Q: The target is a sugar ABC transporter substrate-binding protein from Actinomycetes.

Target sequence: MMRDAVFLPLTMEAAGNCTSGLRHKAEAANRAAADCWTALVGDCDTTSRRTLILTLHDLSEATAGTVQYRRVAEAEALIDEAVREGDGEEFAEALVGYDLAVATVLSRLRSQSA

Starting nanobody, numbered sequentially along its chain: QWQLVESGGGLVQAGGSLRLSCTASGFTLSNYLVGWYRQTAGNEREWVAFILRSGLTIYADSVEGRFTISRDNAKNTVYLQMNSLKPEDTAVYYCAARSKIPGDKIFETYWGQGTPVTVSS

Modelled complex:
Amino acid sequence: MMRDAVFLPLTMEAAGNCTSGLRHKAEAANRAAADCWTALVGDCDTTSRRTLILTLHDLSEATAGTVQYRRVAEAEALIDEAVREGDGEEFAEALVGYDLAVATVLSRLRSQSA
Amino acid sequence: QWQLVESGGGLVQAGGSLRLSCTASGFTLSNYLVGWYRQTAGNEREWVAFILRSGLTIYADSVEGRFTISRDNAKNTVYLQMNSLKPEDTAVYYCAARSKIPGDKIFETYWGQGTPVTVSS
């Protein structure tokens, strides 16, 4: 009955010690991913795809200029393709890669702040 | 021919446990995105838990930490271990297998008949 399944567990954990703006971006992306998953395994909904793409891109911008940025962008493209194809398996697997790549960046930010 | 058969449902008191089983015949379950859904009277079927071919598991927030989905490929069976059951878990539970039709953008979903679970207070 809930739509708040966790798709970005590493990123949300890491973002908990970051700025409120970055934490908000991570939470919004996670909610959008959960909505999209619900659509993929139930009824189709193009609105959830658009929200996901926007929130992921917004979060991805926090990794710009890092060694992880290419991996983040590649995972973002894989997620988008999986959604366009209606492929829940590829969707979830691509989110694992995205989550790890973004969390890696955010963990470095967390280790620098108190 | 192609069948998904759920079993293990029943009446249980709040706080109790049940293990649901979903056994496939006529096809190899490990080739599919497999999950559990549930439906209460008058409501739409809602997803509960999924297990991917990789072994990655996905849970609805309402069951996270209480339910565990698992797979036994040798038995062509997926399980849903339901612990710390609550009255709001009362529903008919359905197993589903989803597969992409080769060369097509359409997924097919194969449903079991359902197994009722009642959790009394």

A: All structures and binding outcomes here are computed predictions, untested by experiment.

Q: The binder's Leu33, in CDR1, rests against the target's Trp37. What does L33R do?

A: It is predicted to impair binding severely, and no reliable bound arrangement emerges. A long, charged side chain may fit poorly in this partly nonpolar spot.

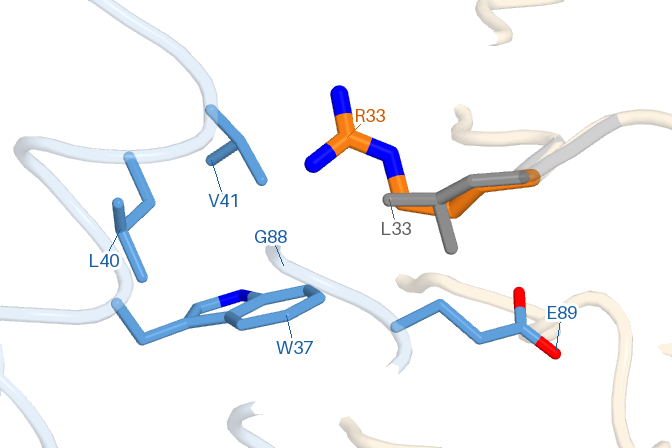
L33R is overlaid on the starting pose near target Trp37, Val41 and Glu89, with the old side chain gray, the new one orange and target residues blue. Only one of the repeated predictions is pictured each time, with dashes for its possible hydrogen bonds; the text follows the consensus of the predictions, so the two can differ.

Q: In CDR2, Leu52 lies against the target's Glu89 and Glu93. How does L52H fare?

A: It comes out far behind the start in the prediction, with the binder's placement uncertain. Leucine probably fits the glutamates' carbon stems in a way that a rigid, polar ring cannot.

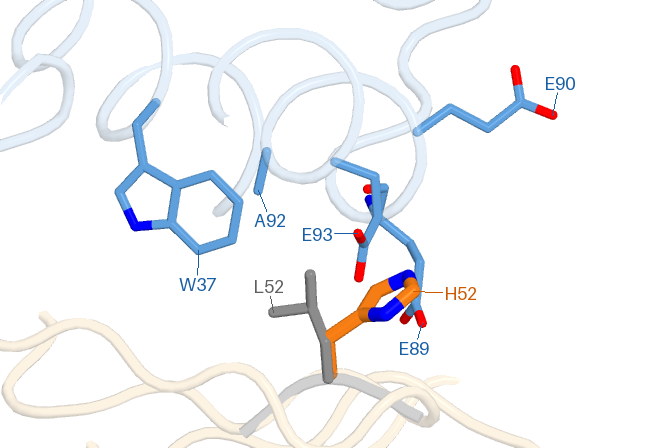
L52H is overlaid on the starting pose near target Glu89 and Glu93.

Q: Asp104 in CDR3 has no lasting contact with the target. What about D104T?

A: This variant is a better predicted binder and becomes the current lead. Thr104 makes no lasting contact either, but the binder's Lys105 gains a hydrogen bond to the backbone of target Arg84. Removing a negative charge may free that lysine or ease repulsion from an acidic surface.

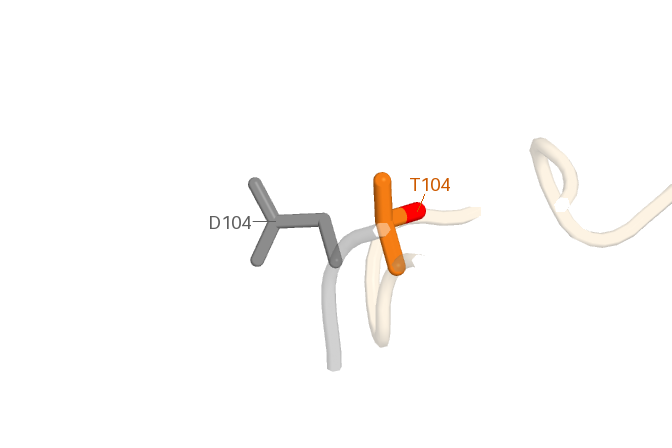
D104T is shown with no target residue near enough to draw.

Q: And I58L, where CDR2's Ile58 sits against the target's Phe7 and Trp37?

A: It falls behind the current lead in the prediction. Leu58 reaches the same aromatic residues, so the contacts do not explain the loss.

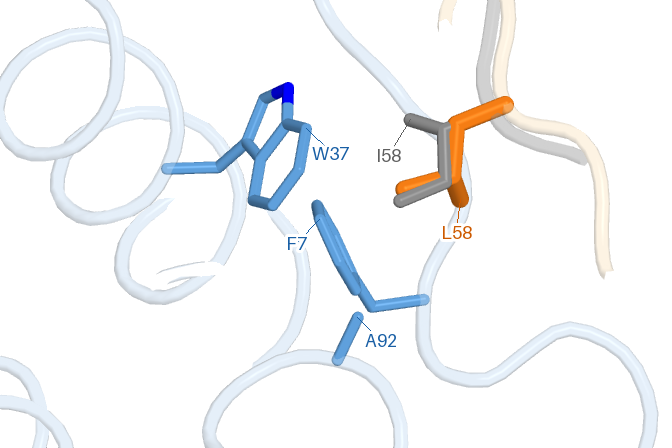
I58L appears beside target Phe7, Trp37 and Ala92.

Q: Lys100 in CDR3 forms salt bridges with the target's Glu85 and Asp87. What happens with K100Y?

A: Predicted binding is greatly impaired, and the modeled complex is unreliable. The likely cause is that tyrosine brings bulk but no positive charge to this acidic patch.

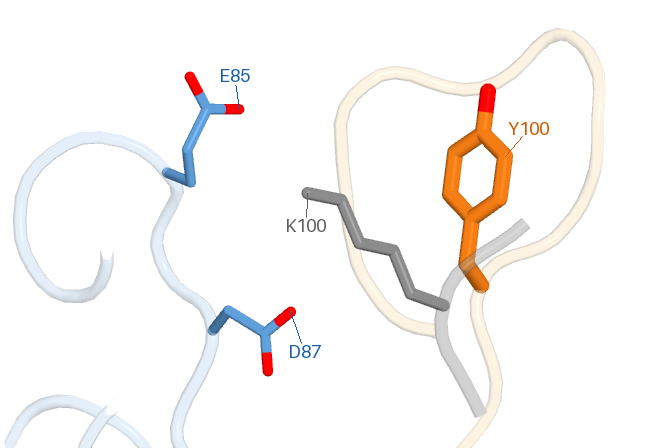
K100Y is overlaid on the lead's pose near target Glu85 and Asp87.

Q: CDR2's Ser54 hydrogen-bonds to the target's Glu93. How does S54H compare?

A: It is a much poorer predicted binder. His54 only grazes Glu93, and the binder's Leu52 loses its contact with that glutamate too. The larger ring seems to disturb a close fit that a small hydroxyl allows.

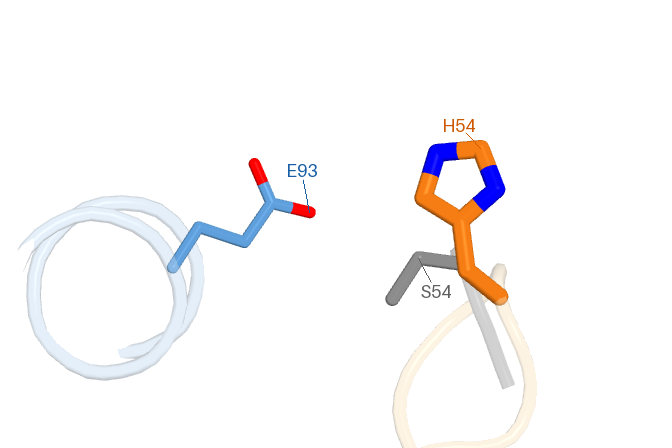
S54H is shown beside target Glu93.

Q: Next door, the binder's Arg53 holds target Glu89 through packing, a salt bridge and a backbone hydrogen bond. What does R53W do?

A: The prediction puts it far behind, without a dependable pose. Tryptophan cannot form the salt bridge, and its bulk may also disrupt the backbone bond.

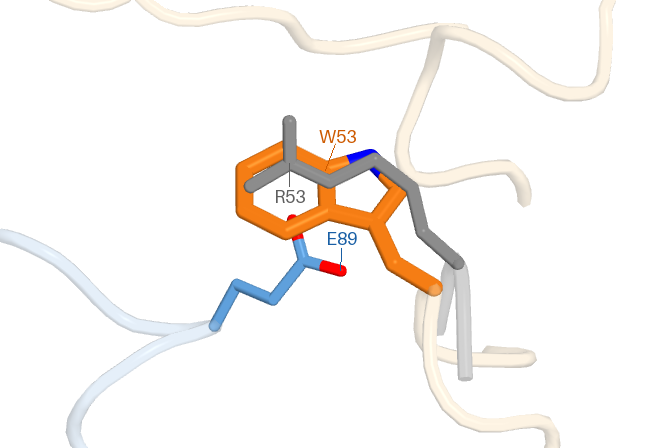
R53W is overlaid on the lead's pose beside target Glu89.

Q: Back at the binder's Lys100, paired with target Glu85 and Asp87, what about K100S?

A: This mutation is predicted to impair binding. Ser100 keeps no stable contact, while the binder's Lys105 trades its bond to target Arg84 for a salt bridge with Asp87. That may partly compensate, but both replacements suggest that the charge at position 100 matters.

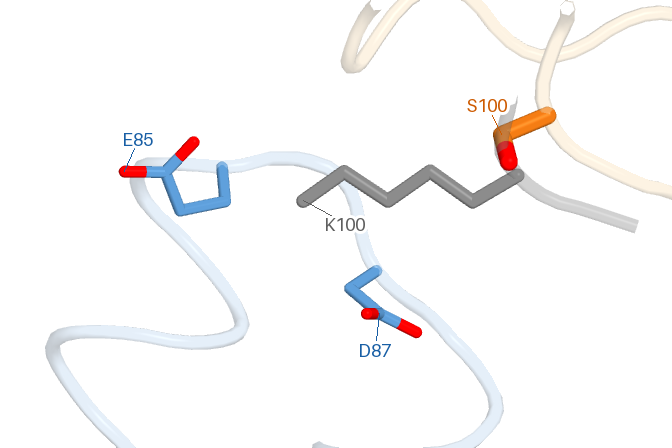
K100S appears with target Glu85 and Asp87.

Q: L52K puts a lysine where the binder's Leu52 meets target Glu89 and Glu93. How does that turn out?

A: It comes out far behind in the prediction and has no convincing placement. Despite the acidic neighbors, this position appears to depend more on shape and nonpolar contact than on opposite charge.

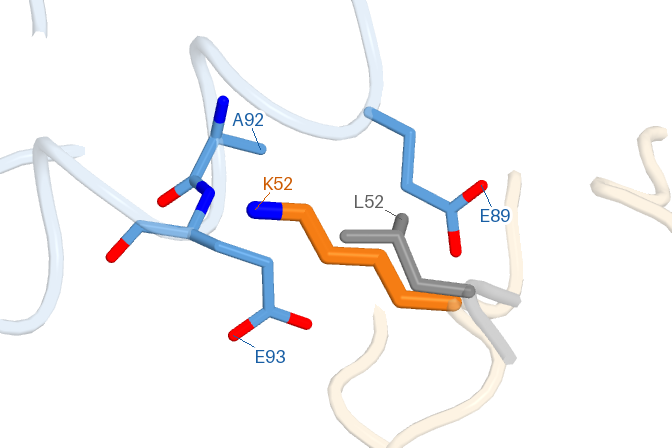
L52K is overlaid on the lead's pose near target Glu89, Ala92 and Glu93.

Q: Phe50 in CDR2 presses against the target's Trp37 and Val41. What is the effect of F50V?

A: The variant is a far poorer predicted binder, with no trustworthy pose. Valine is probably too short to cover this hydrophobic patch.

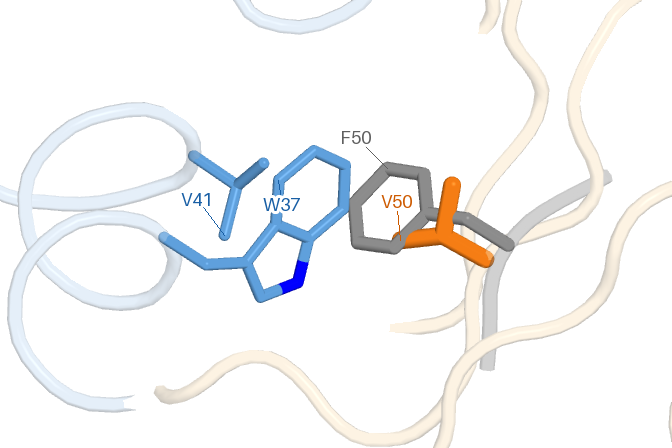
F50V is shown with target Trp37 and Val41.

Q: In the current lead, Leu33 only brushes the target's Trp37 and Glu89. What does L33Y do?

A: It is predicted to improve binding, so the current lead now carries D104T and L33Y. Tyr33 lies against Glu89, and its broad ring plausibly fills space that leucine leaves open.

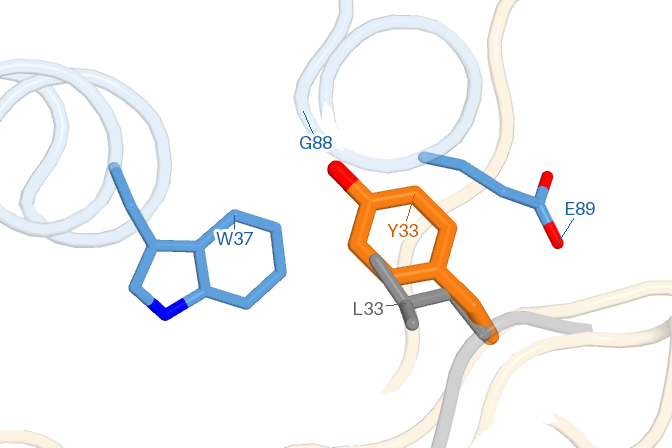
L33Y appears near target Trp37, Gly88 and Glu89.

Q: CDR3's Lys105 now rests on the target's Glu85. And K105R?

A: Predicted binding is essentially unchanged, and the current lead keeps lysine. Arg105 makes only glancing contact with Glu85, but retaining the positive charge may be enough.

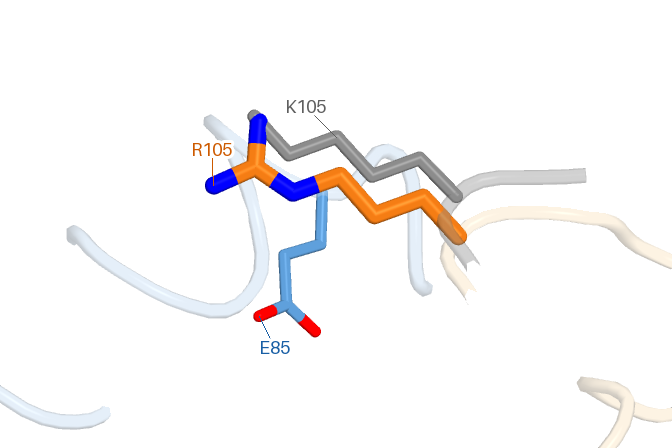
K105R is shown beside target Glu85.

Q: What about L52F, an aromatic ring where the binder's Leu52 contacts target Glu89 and Glu93?

A: It is predicted to impair binding sharply, leaving the pose unresolved. With histidine and lysine also far behind, the site seems to need leucine's size and shape, since hydrophobicity alone does not suffice.

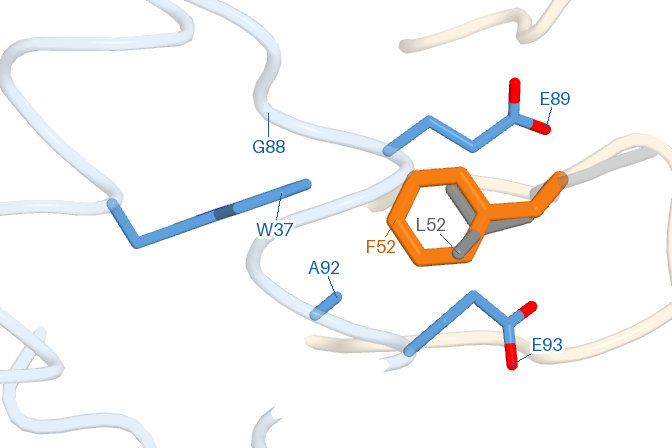
L52F is overlaid on the lead's pose near target Trp37, Glu89 and Glu93.

Q: The binder's Tyr33 leans on target Glu89. How does Y33N fare?

A: The prediction places it well below the current lead, a large loss with no reliable complex. Asparagine is polar too, but presumably lacks the ring's reach and surface.

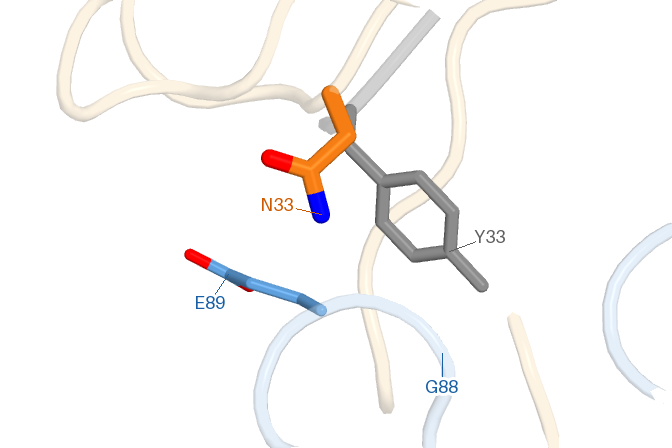
Y33N appears with target Gly88 and Glu89.

Q: Phe107 in CDR3 covers Gly86 and Asp87 in a target loop. What happens with F107H?

A: It comes out ahead in the prediction and joins D104T and L33Y in the current lead. His107 only skims target Asp43 and Gly86, so direct contacts do not account for the gain. A smaller, polar ring may suit these acidic surroundings better.

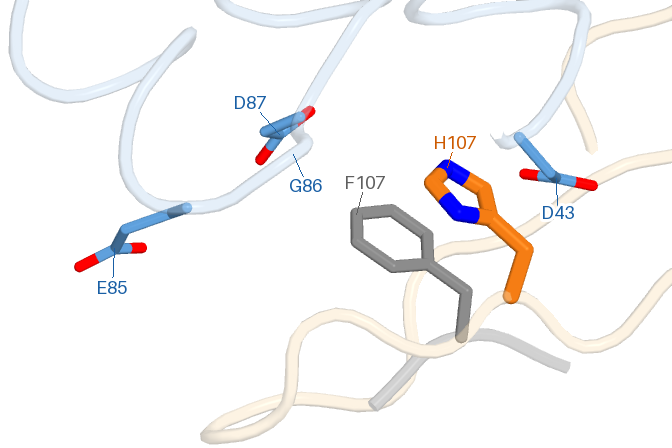
F107H is shown near target Asp43, Glu85, Gly86 and Asp87.

Q: And I58Y, where the binder's Ile58 meets target Phe7 and Trp37?

A: That makes a much poorer predicted binder, whose position on the target is uncertain. Tyrosine may crowd the site, and the leucine result also points to a preference for isoleucine's shape.

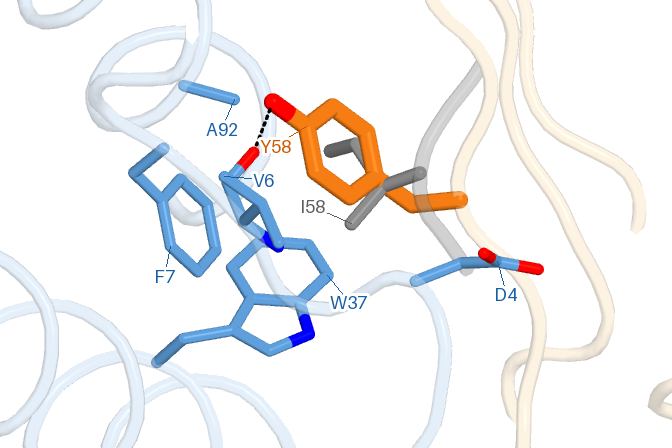
I58Y appears among target Phe7, Trp37 and Ala92.

Q: CDR3's Arg98 now forms a salt bridge with the target's Asp43. What does R98Y do?

A: It is predicted to impair binding heavily, and no credible pose results. Losing the charge pair is the likeliest reason.

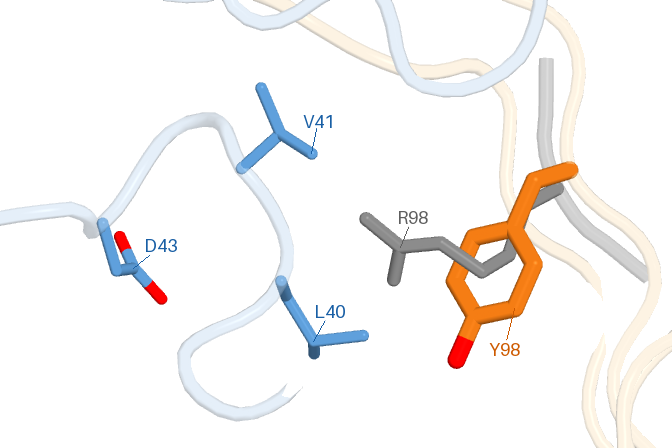
R98Y is shown with target Leu40, Val41 and Asp43.

Q: Y33L restores leucine where the binder's Tyr33 contacts target Glu89. How does it compare?

A: It lands far behind in the prediction, so tyrosine stays. Leu33 settles against target Trp37, and the binder's Arg98 and His107 gain hydrogen bonds to the backbones of target Val41 and Gly86, respectively. These apparently cannot replace the ring's contact with Glu89.

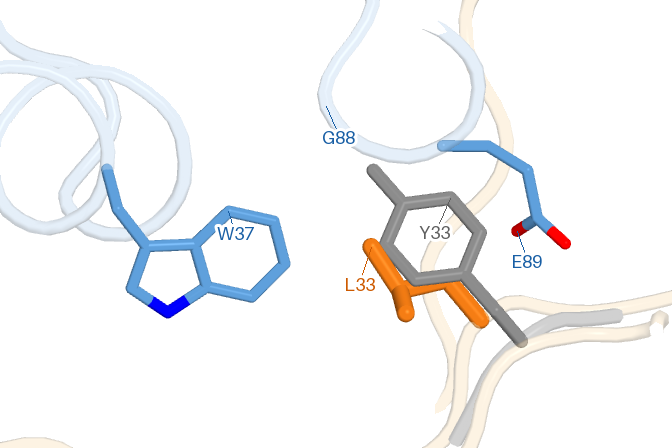
Y33L appears near target Trp37, Gly88 and Glu89.

Q: Which variant ranks highest overall?

A: The one combining L33Y, D104T and F107H. It is a far better predicted binder than the start, and its interface is modeled with confidence.

Its sequence: QWQLVESGGGLVQAGGSLRLSCTASGFTLSNYYVGWYRQTAGNEREWVAFILRSGLTIYADSVEGRFTISRDNAKNTVYLQMNSLKPEDTAVYYCAARSKIPGTKIHETYWGQGTPVTVSS

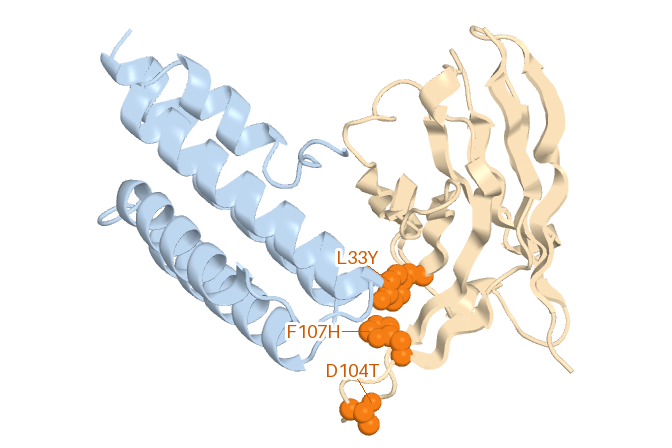
The whole final complex shows the target in pale blue and the binder in pale orange, with the side chains from L33Y, D104T and F107H as orange spheres.

Q: What does this target want from a binder?

A: The predictions favor nonpolar cover over the target's Phe7, Trp37 and Val41, supplied by the binder's aromatic Phe50 and branched Ile58. Framework Trp47 and Tyr37 also contact this patch, though no variant tests them.

They also favor positive charges facing the target's acids: binder Arg53 with Glu89, Arg98 with Asp43, and Lys100 with Glu85. At binder position 105, lysine and arginine do about equally well. Along the target helix bearing Glu89 and Glu93, fit seems decisive, with tyrosine preferred at binder position 33, leucine at 52 and a small hydrogen-bonding serine at 54. In CDR3, neutral threonine is favored over aspartate at 104, and histidine over phenylalanine at 107.

In the binder, the predictions argue against removing the charges at 53, 98 or 100, shrinking Phe50 or Tyr33, putting rings at 52, 54 or 58, and adding positive charge at 33 or 52 merely because target glutamates lie nearby.